# A nanobody against a Ditylenchus glutathione transferase

The target is a glutathione transferase from the nematode Ditylenchus, or possibly one domain of it. The site is mostly helical, with one side running from Pro45 to Glu56 and the other from Ala96 to Glu108 in the sequence below, and the binder is a 113-residue nanobody.

Target sequence: MRARTGLAGKDDWEQAKVDEFADFHKDVQSKFHDFIFPADMAKSPEMASGAMKVAEEMFPYYERQLNTSADSGLLFPSITWADFAVADFFETIQQAYPIMWAGFPKLEEYRNKVHSLPQLSGYLHQRKVTPN

Starting nanobody: DVQLQASGGGSVQAGGSLRLSCVASQNLPIGSILGWYRQVPGSQRERVALISKDQVVYAGSVEGRFTISRDNAKNSIYLQMNNLKPEDSAVYYCRAESKKPYWGQGTQVTVSS

Predicted complex (target, then binder):
């Protein structure tokens, strides 16, 4: 993910926090990999149950991050590329496991909010290699 | 507000079966997440089974023994509990979530050796 586009954070401190959060997000994506791929995988109860266990372990951190920036309704006080990366991932989760949002209504709202933002088209045009 | 009424709990010997029912006071959208949680005194509520549209999730400790189902015409969900074990003893709560969560009052399940 390239951070040059004005979406990296408003200052050095926020940029560092965004980078730290990106490491967490990458860990979450890694733990979900086998539940998401291959894309045509059958939606067995065993797969959905495993994915839900990962979500129950990891998703509360997204909620805590949103709570620290509640005034913006975003992961940070400024809109950053992390918002688009996370919302894209959550859309992948929605397509595979819509039941995942049990207990995480704030994250579902967040995903929808970010997907409605006008800055999304700018981010998508500048994105080079981001799995979706 | 949606009100949920759970029933069907009781006492049973290990290896036995019970069927829990939960009736909602009004229709819930098919995309709503419905299900059952359970709580043993001194612990947090834990997820047992969830259903939304055609997707189902079970806790590992009950998979293969419990079956959740939904009857939209009766605004009801059910939990068929087979091969019950003493560790299944708990208060079972039904939960429905559309825009916000709603909880039933709970029904006691007691499984003796």
């Amino acid at each position: 993910m390239r951070a040059r586009t004005g979406l990296a954070g408003k200052d050095d401190w926020e940029q560092a926090k965004v980078d730290e959060f990106a490491d967490f997000h990458k860990d979450v994506q890694s733990k979900f990999h086998d539940f998401i791929f291959p894309a045509d995988m059958a939606k067995s109860p065993e797969m959905a149950s495993g994915a839900m266990k990962v979500a129950e372990e990891m998703f509360p951190y997204y909620e805590r991050q949103l709570n620290t920036s509640a005034d913006s309704g975003l992961l940070f006080p400024s809109i950053t590329w992390a918002d688009f990366a996370v919302a894209d991932f959550f859309e992948t989760i929605q397509q595979a496991y819509p039941i995942m949002w049990a207990g995480f209504p704030k994250l579902e709202e967040y995903r929808n909010k970010v997907h409605s933002l006008p800055q999304l088209s700018g981010y998508l045009h500048q994105r080079k290699v981001t799995p979706n | 507000d949606v009100q949920l009424q759970a029933s069907g709990g009781g006492s049973v010997q290990a290896g036995g079966s019970l069927r829990l029912s939960c009736v909602a006071s009004q229709n819930l959208p098919i995309g709503s997440i419905l299900g059952w949680y359970r709580q043993v005194p001194g612990s947090q509520r834990e997820r047992v089974a969830l259903i939304s549209k055609d997707q189902v999730v079970y806790a590992g400790s009950v998979e293969g023994r419990f079956t959740i189902s939904r009857d939209n015409a009766k605004n009801s969900i059910y939990l068929q509990m087979n091969n019950l074990k003493p560790e299944d003893s708990a208060v079972y709560y039904c939960r429905a979530e559309s825009k916000k969560p709603y909880w039933g009052q709970g029904t006691q399940v007691t499984v003796s050796s």

None of these binders has been made or assayed, so every structure and outcome is computed. Numbering runs sequentially along each chain and follows no antibody scheme.

At the start, the binder's Ile33 in CDR1 and Leu50, Ser52, Gln55 and Val57 in CDR2 gather around the target's Ile99. Framework Arg47 forms a salt bridge with target Glu56, and Glu97 in CDR3 hydrogen-bonds to the backbone of target Gly103. Each mutant is built on the best design so far, which I call the parent, and is compared with it.

## CDR1 and CDR2 around the target's Ile99

The first mutant combines Ile33→Met with Leu50→Ile, and its predicted affinity falls below the parent's. In the parent, Ile33 rests against the target's Ile99, Trp101 and Ala102, while Leu50 also meets Ile99. The mutant has no reliable pose from which to read new contacts. Both edits keep the side chains hydrophobic, so shape may matter here, though we cannot say which edit is responsible.

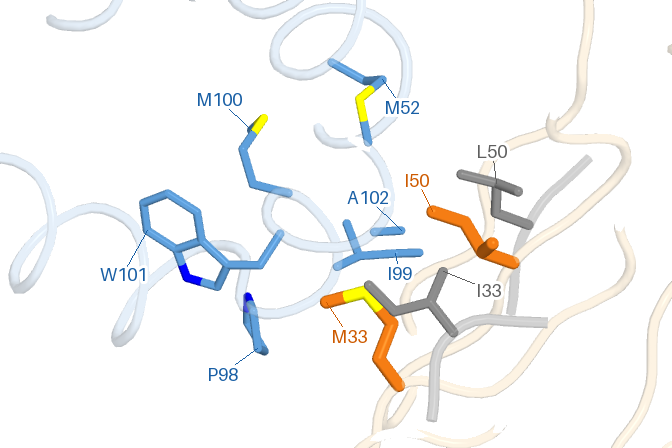
Ile33→Met and Leu50→Ile near target Ile99, Trp101 and Ala102, with old side chains in gray, new ones in orange and target residues in blue. Only one of the repeated predictions is pictured each time, with dashes for its possible hydrogen bonds; the discussion ignores those that don't recur across predictions.

Against the target, the Val56→Ile form is predicted to perform better than the parent. This CDR2 residue only grazes the target's Pro45, Ala48 and Ile99, both before and after the edit, and binder Glu97 loses its hydrogen bond to the Gly103 backbone. The contacts do not explain the gain. Ile56 is carried forward.

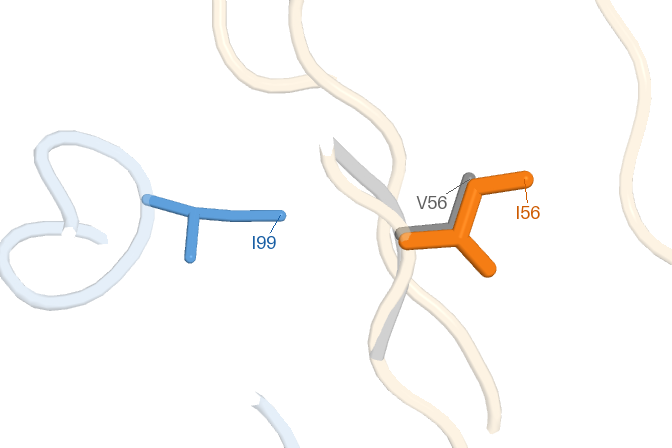
Val56→Ile, shown with target Ile99.

In the Val57→Phe mutant, the binder's modelled hold on the target is much weaker. Valine sits among the target's Ala48, Ser49, Met52 and Ile99, spanning both sides of the site. With phenylalanine the complex has no dependable arrangement, and my inference is that the ring is too large for the space.

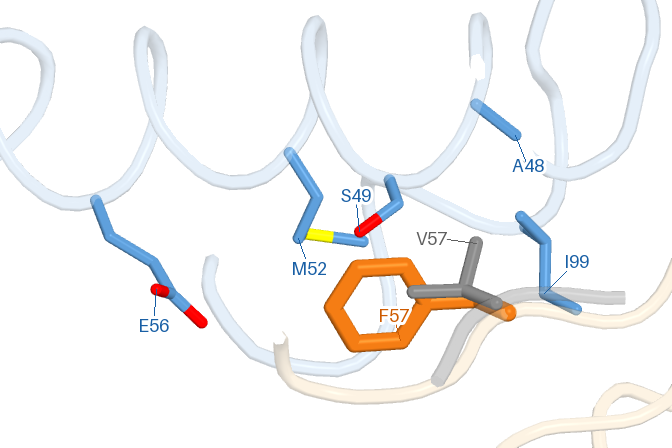
Val57→Phe among target Ala48, Ser49, Met52, Glu56 and Ile99.

With Ile33→Leu and Ser52→Ile together, predicted affinity drops sharply. The parent's Ile33 lies against target Ile99 and Ala102, and its Ser52 against Ile99; the mutant's placement is uncertain. Leucine moves the branch point at 33, while isoleucine adds bulk close to the backbone at 52. Either could disturb the fit around Ile99.

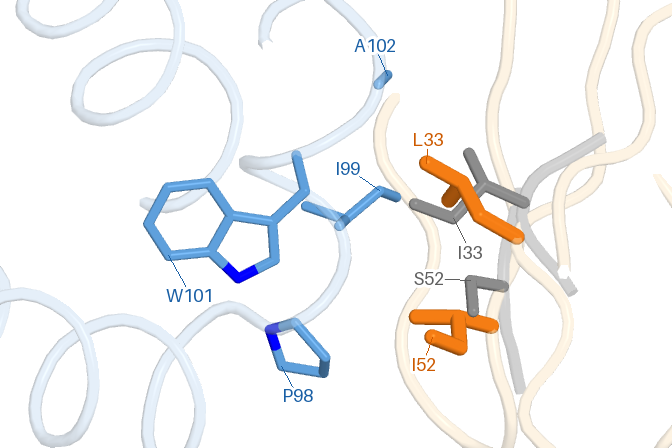
Ile33→Leu and Ser52→Ile beside target Pro98, Ile99, Trp101 and Ala102.

The Gln55→Leu form is expected to perform far worse than the parent. Gln55 lies against the target's Tyr97 and Ile99 and hydrogen-bonds to the backbone of Ala96. A leucine side chain offers similar bulk but cannot make a hydrogen bond, which may be why no convincing pose emerges.

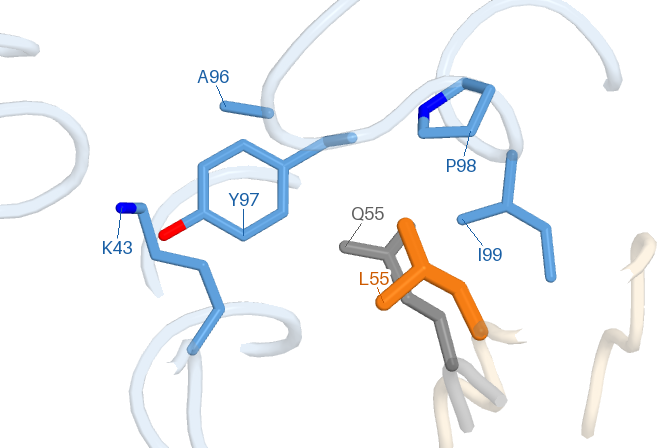
Gln55→Leu near target Ala96, Tyr97, Pro98 and Ile99.

In the Val57→Tyr mutant, the computed hold is much weaker. Valine's snug contact with target Ala48, Ser49, Met52 and Ile99 gives way to an ill-defined complex, just as it does with phenylalanine. Adding a hydroxyl does not rescue the ring, which points again to a lack of room.

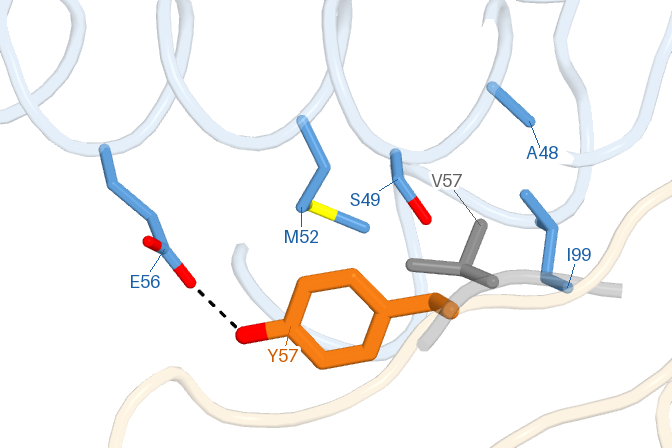
Val57→Tyr among target Ala48, Ser49, Met52, Glu56 and Ile99.

Predicted affinity for the Ile51→Tyr and Tyr58→Met mutant is far below the parent's. Of these CDR2 residues, Ile51 only brushes target Ile99, and Tyr58 hydrogen-bonds to target Ser49 through its own backbone. Methionine could in principle keep that bond, so the old contacts say little about why the mutant cannot be placed with confidence. The side chains may be supporting CDR2 itself.

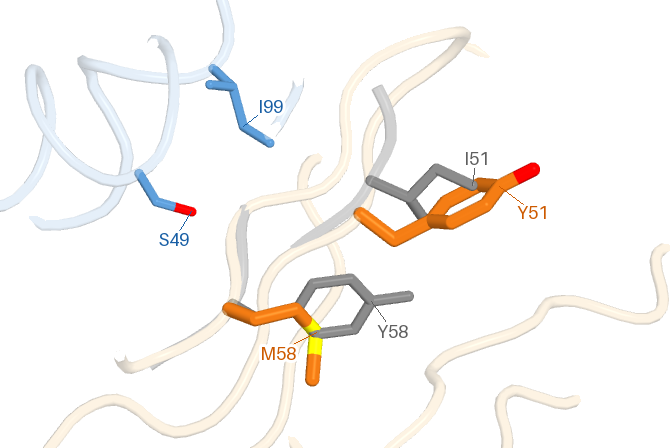
Ile51→Tyr and Tyr58→Met, shown with target Ser49 and Ile99.

Against the target, the Ile33→Gln form does far worse than the parent in the prediction. Isoleucine covers the nonpolar side chains of target Ile99 and Ala102, and the glutamine mutant finds no settled position. An amide there would probably shed water without gaining a good partner. Since the edit stands alone, it shows that position 33 matters in its own right.

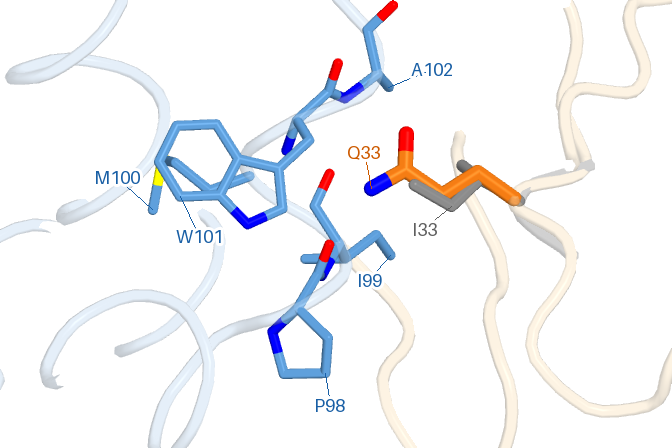
Ile33→Gln, laid onto the parent's pose, near target Ile99, Trp101 and Ala102.

## The central patch and the base of CDR3

With Leu50→Val and Tyr58→Leu, the binder's expected hold is much weaker. The parent has Leu50 against target Ile99 and the Tyr58 backbone bonded to target Ser49, and neither contact can be assessed in the poorly defined mutant complex. Valine may fall short of Ile99, or CDR2 may miss the tyrosine ring. This pair cannot separate those possibilities.

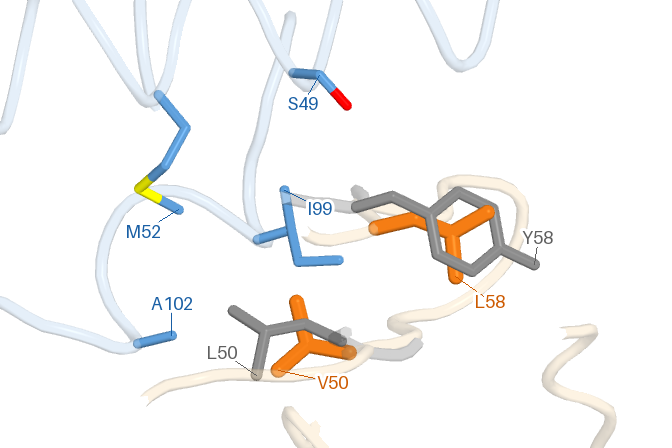
Leu50→Val and Tyr58→Leu with target Ser49, Met52, Ile99 and Ala102.

Combining Val57→Ile with Arg95→Thr greatly diminishes predicted affinity. Val57 fills the space by target Ala48, Ser49, Met52 and Ile99, whereas Arg95 in CDR3 makes only glancing contact with target Ala102. The mutant yields no trustworthy pose. Given the aromatic mutants, even one extra carbon at 57 could be too much, but the loss of arginine may equally be the cause.

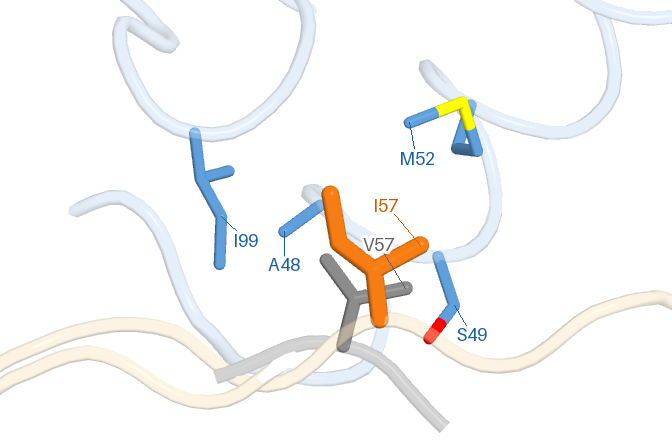
Val57→Ile among target Ala48, Ser49, Met52 and Ile99.

The Ile33→Asp form is predicted to perform far worse than the parent. It puts a short, charged side chain where isoleucine meets target Ile99 and Ala102, and the binder's position becomes uncertain. Burying a carboxylate against nonpolar groups is costly. Taken with glutamine, this suggests that position 33 needs a hydrophobe, and the methionine and leucine double mutants give no reason to prefer another over isoleucine.

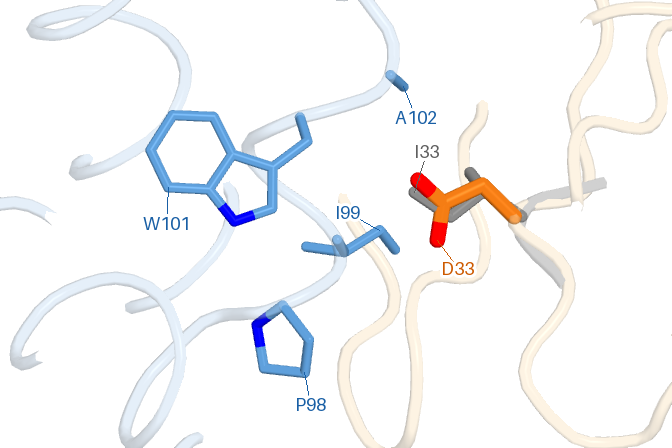
Ile33→Asp, laid onto the parent's pose, beside target Pro98, Ile99, Trp101 and Ala102.

In the mutant carrying Ser52→Leu and Glu97→Lys, the modelled hold is much stronger. Where serine touches target Ile99, leucine reaches both Ile99 and Pro98, covering more nonpolar surface. In CDR3, the parent's Glu97 sits close to the like charge of target Glu108, and lysine turns that pairing into a salt bridge. Binder Arg47 meanwhile loses contact with target Met52. Both edits make chemical sense, and neither is tested alone, so the credit belongs to the pair. Both are carried forward.

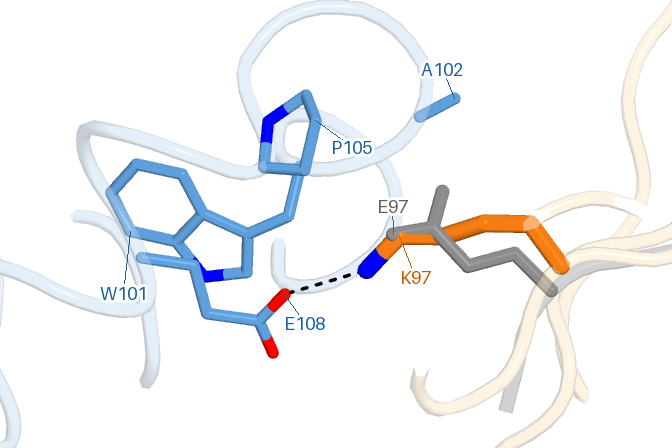
Glu97→Lys with target Trp101, Ala102, Pro105 and Glu108.

## The CDR2 hairpin

Predicted affinity falls steeply with Leu50→Tyr and Gln55→Ile. In this parent, Leu50 leans on target Ile99, and Gln55 hydrogen-bonds to the backbones of target Ala96 and Ile99 while lying against Tyr97 and Ile99. The mutant has no well-defined binding mode. Isoleucine, like leucine before it, cannot supply those hydrogen bonds, and tyrosine at 50 may add crowding.

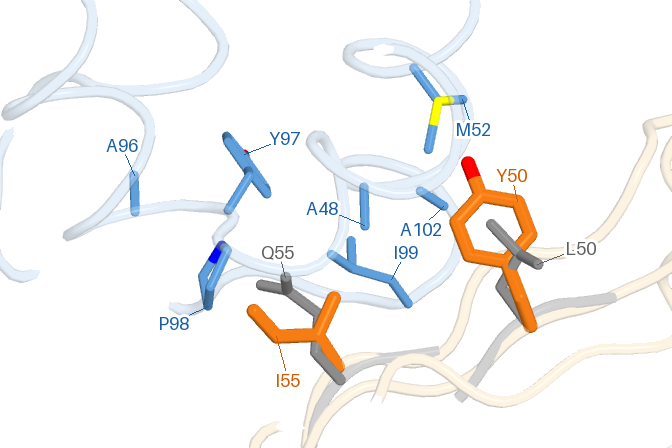
Leu50→Tyr and Gln55→Ile, laid onto the parent's pose, near target Met52, Ala96, Tyr97 and Ile99.

Against the target, the form with Leu52→Phe and Ile56→Thr is computed to do far worse than the parent. Leu52 covers target Pro98 and Ile99, and Ile56 skims Pro45, Ala48 and Ile99, but the mutant cannot be positioned reliably. A rigid ring may fit poorly at 52, or threonine may be too small and polar at 56.

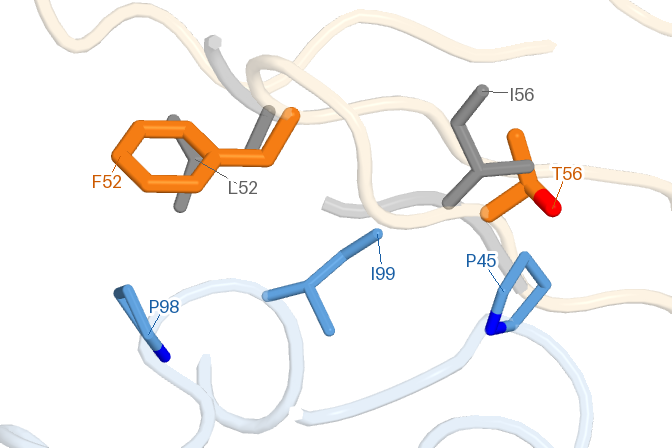
Leu52→Phe and Ile56→Thr with target Pro45, Pro98 and Ile99.

When Leu52→Phe is paired with Gln55→His, the predicted hold is again much weaker, with no clear pose. The edits replace the leucine on target Pro98 and Ile99 and the glutamine bonded to the Ala96 and Ile99 backbones. Histidine can form hydrogen bonds, but its reach and geometry differ from glutamine's. Phenylalanine is common to this mutant and the previous one, which makes it suspect without isolating it.

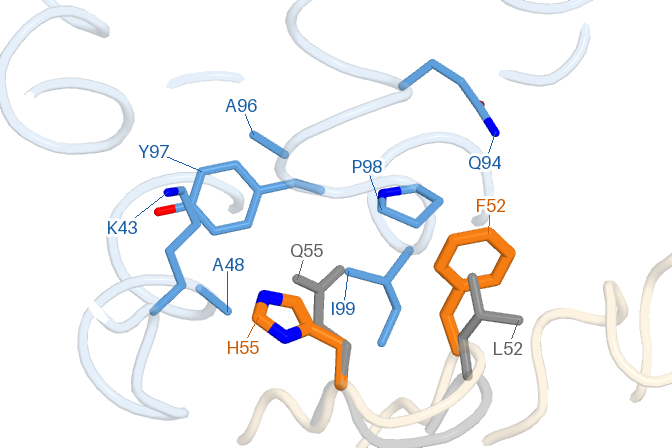
Leu52→Phe and Gln55→His, laid onto the parent's pose, near target Ala96, Tyr97, Pro98 and Ile99.

For Asp54→Leu, expected affinity is far lower than the parent's. Neither side chain has a persistent contact with the target, so the interface offers no direct explanation. Aspartate often stabilizes tight turns, and here it may help shape the CDR2 tip that presents Gln55.

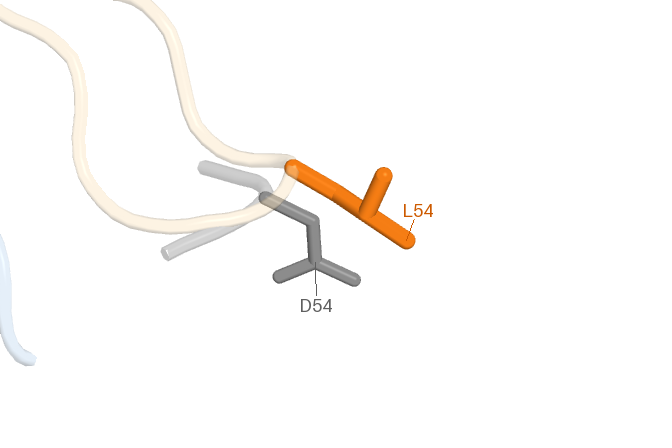
Asp54→Leu, with no target residue close enough to be drawn.

## Positions at the margin of the interface

The Pro101→Ile form is predicted to perform better than the parent. This CDR3 proline has no steady contact with the target, and isoleucine just reaches target Pro105. More happens elsewhere: binder Lys97 now lies against target Trp101 and Pro105, and Arg47 regains target Met52. Replacing proline frees the backbone, so CDR3 may be settling more closely onto the target. Ile101 is carried forward.

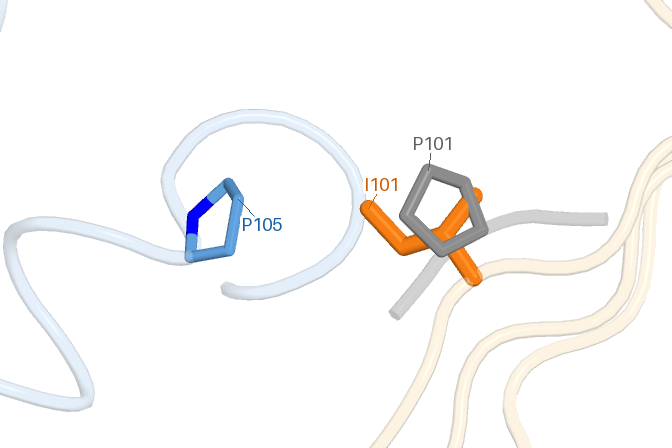
Pro101→Ile beside target Pro105.

In the Ile51→Asp mutant, the binder's computed hold is much weaker. Ile51 makes only slight contact with target Ile99, yet aspartate leaves the complex without a credible pose. In nanobodies this position usually faces into the binder's own fold. Both a charge here and the earlier tyrosine could therefore unsettle CDR2, although the tyrosine came with another edit.

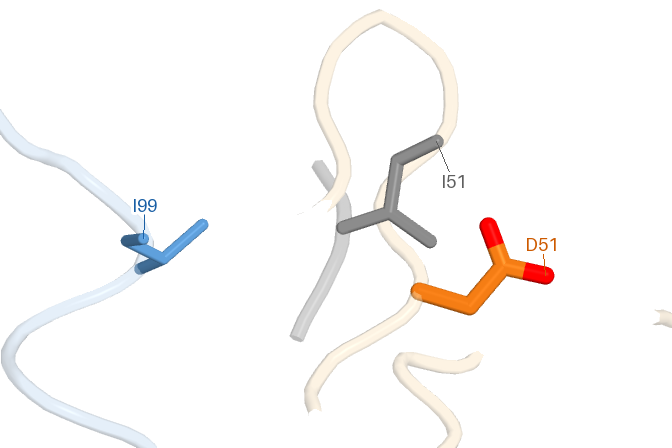
Ile51→Asp, shown with target Ile99.

## The assembled interface

The best design carries Ser52→Leu, Val56→Ile, Glu97→Lys and Pro101→Ile. It is predicted to bind far better than the starting nanobody, and its interface is modelled with confidence. In this complex, binder Ile56 rests on target Pro45, and binder Arg95 hydrogen-bonds to the backbone of target Ala102.

Final nanobody: DVQLQASGGGSVQAGGSLRLSCVASQNLPIGSILGWYRQVPGSQRERVALILKDQIVYAGSVEGRFTISRDNAKNSIYLQMNNLKPEDSAVYYCRAKSKKIYWGQGTQVTVSS

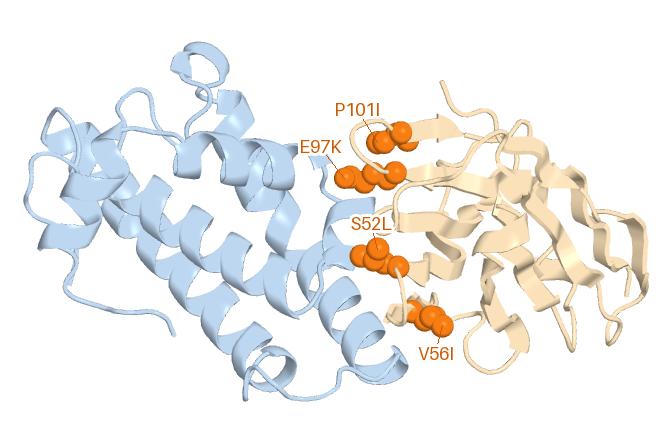
The whole final complex, with the target in pale blue, the binder in pale orange and the side chains that differ from the start as orange spheres.

## What this target wants

The predictions favor a close-fitting hydrophobic collar around the target's Ile99, made from the binder's Ile33, Leu50, Leu52 and Val57. The evidence is most direct at 33, where polar or charged replacements fare badly, and at 57, where aromatic rings do. The preferences at 50 and 52 rest on paired edits. Beside this collar, they favor glutamine at 55, whose amide can bond to the target's backbone at Ala96 and Ile99, with the binder's backbone at 58 meeting target Ser49.

At the flanks, the favored design sets positive side chains against the target's glutamates, with Arg47 at Glu56 and Lys97 at Glu108. Isoleucine is preferred to valine at binder position 56 and to proline at 101, both at the edge of the interface.

The models argue against polar groups at 33, rings at 57, a purely nonpolar side chain at 55 and, more tentatively, an acid facing target Glu108. They also favor leaving the binder's Ile51 and Asp54 in place, since edits there carry large predicted losses even though these residues have little or no contact with the target.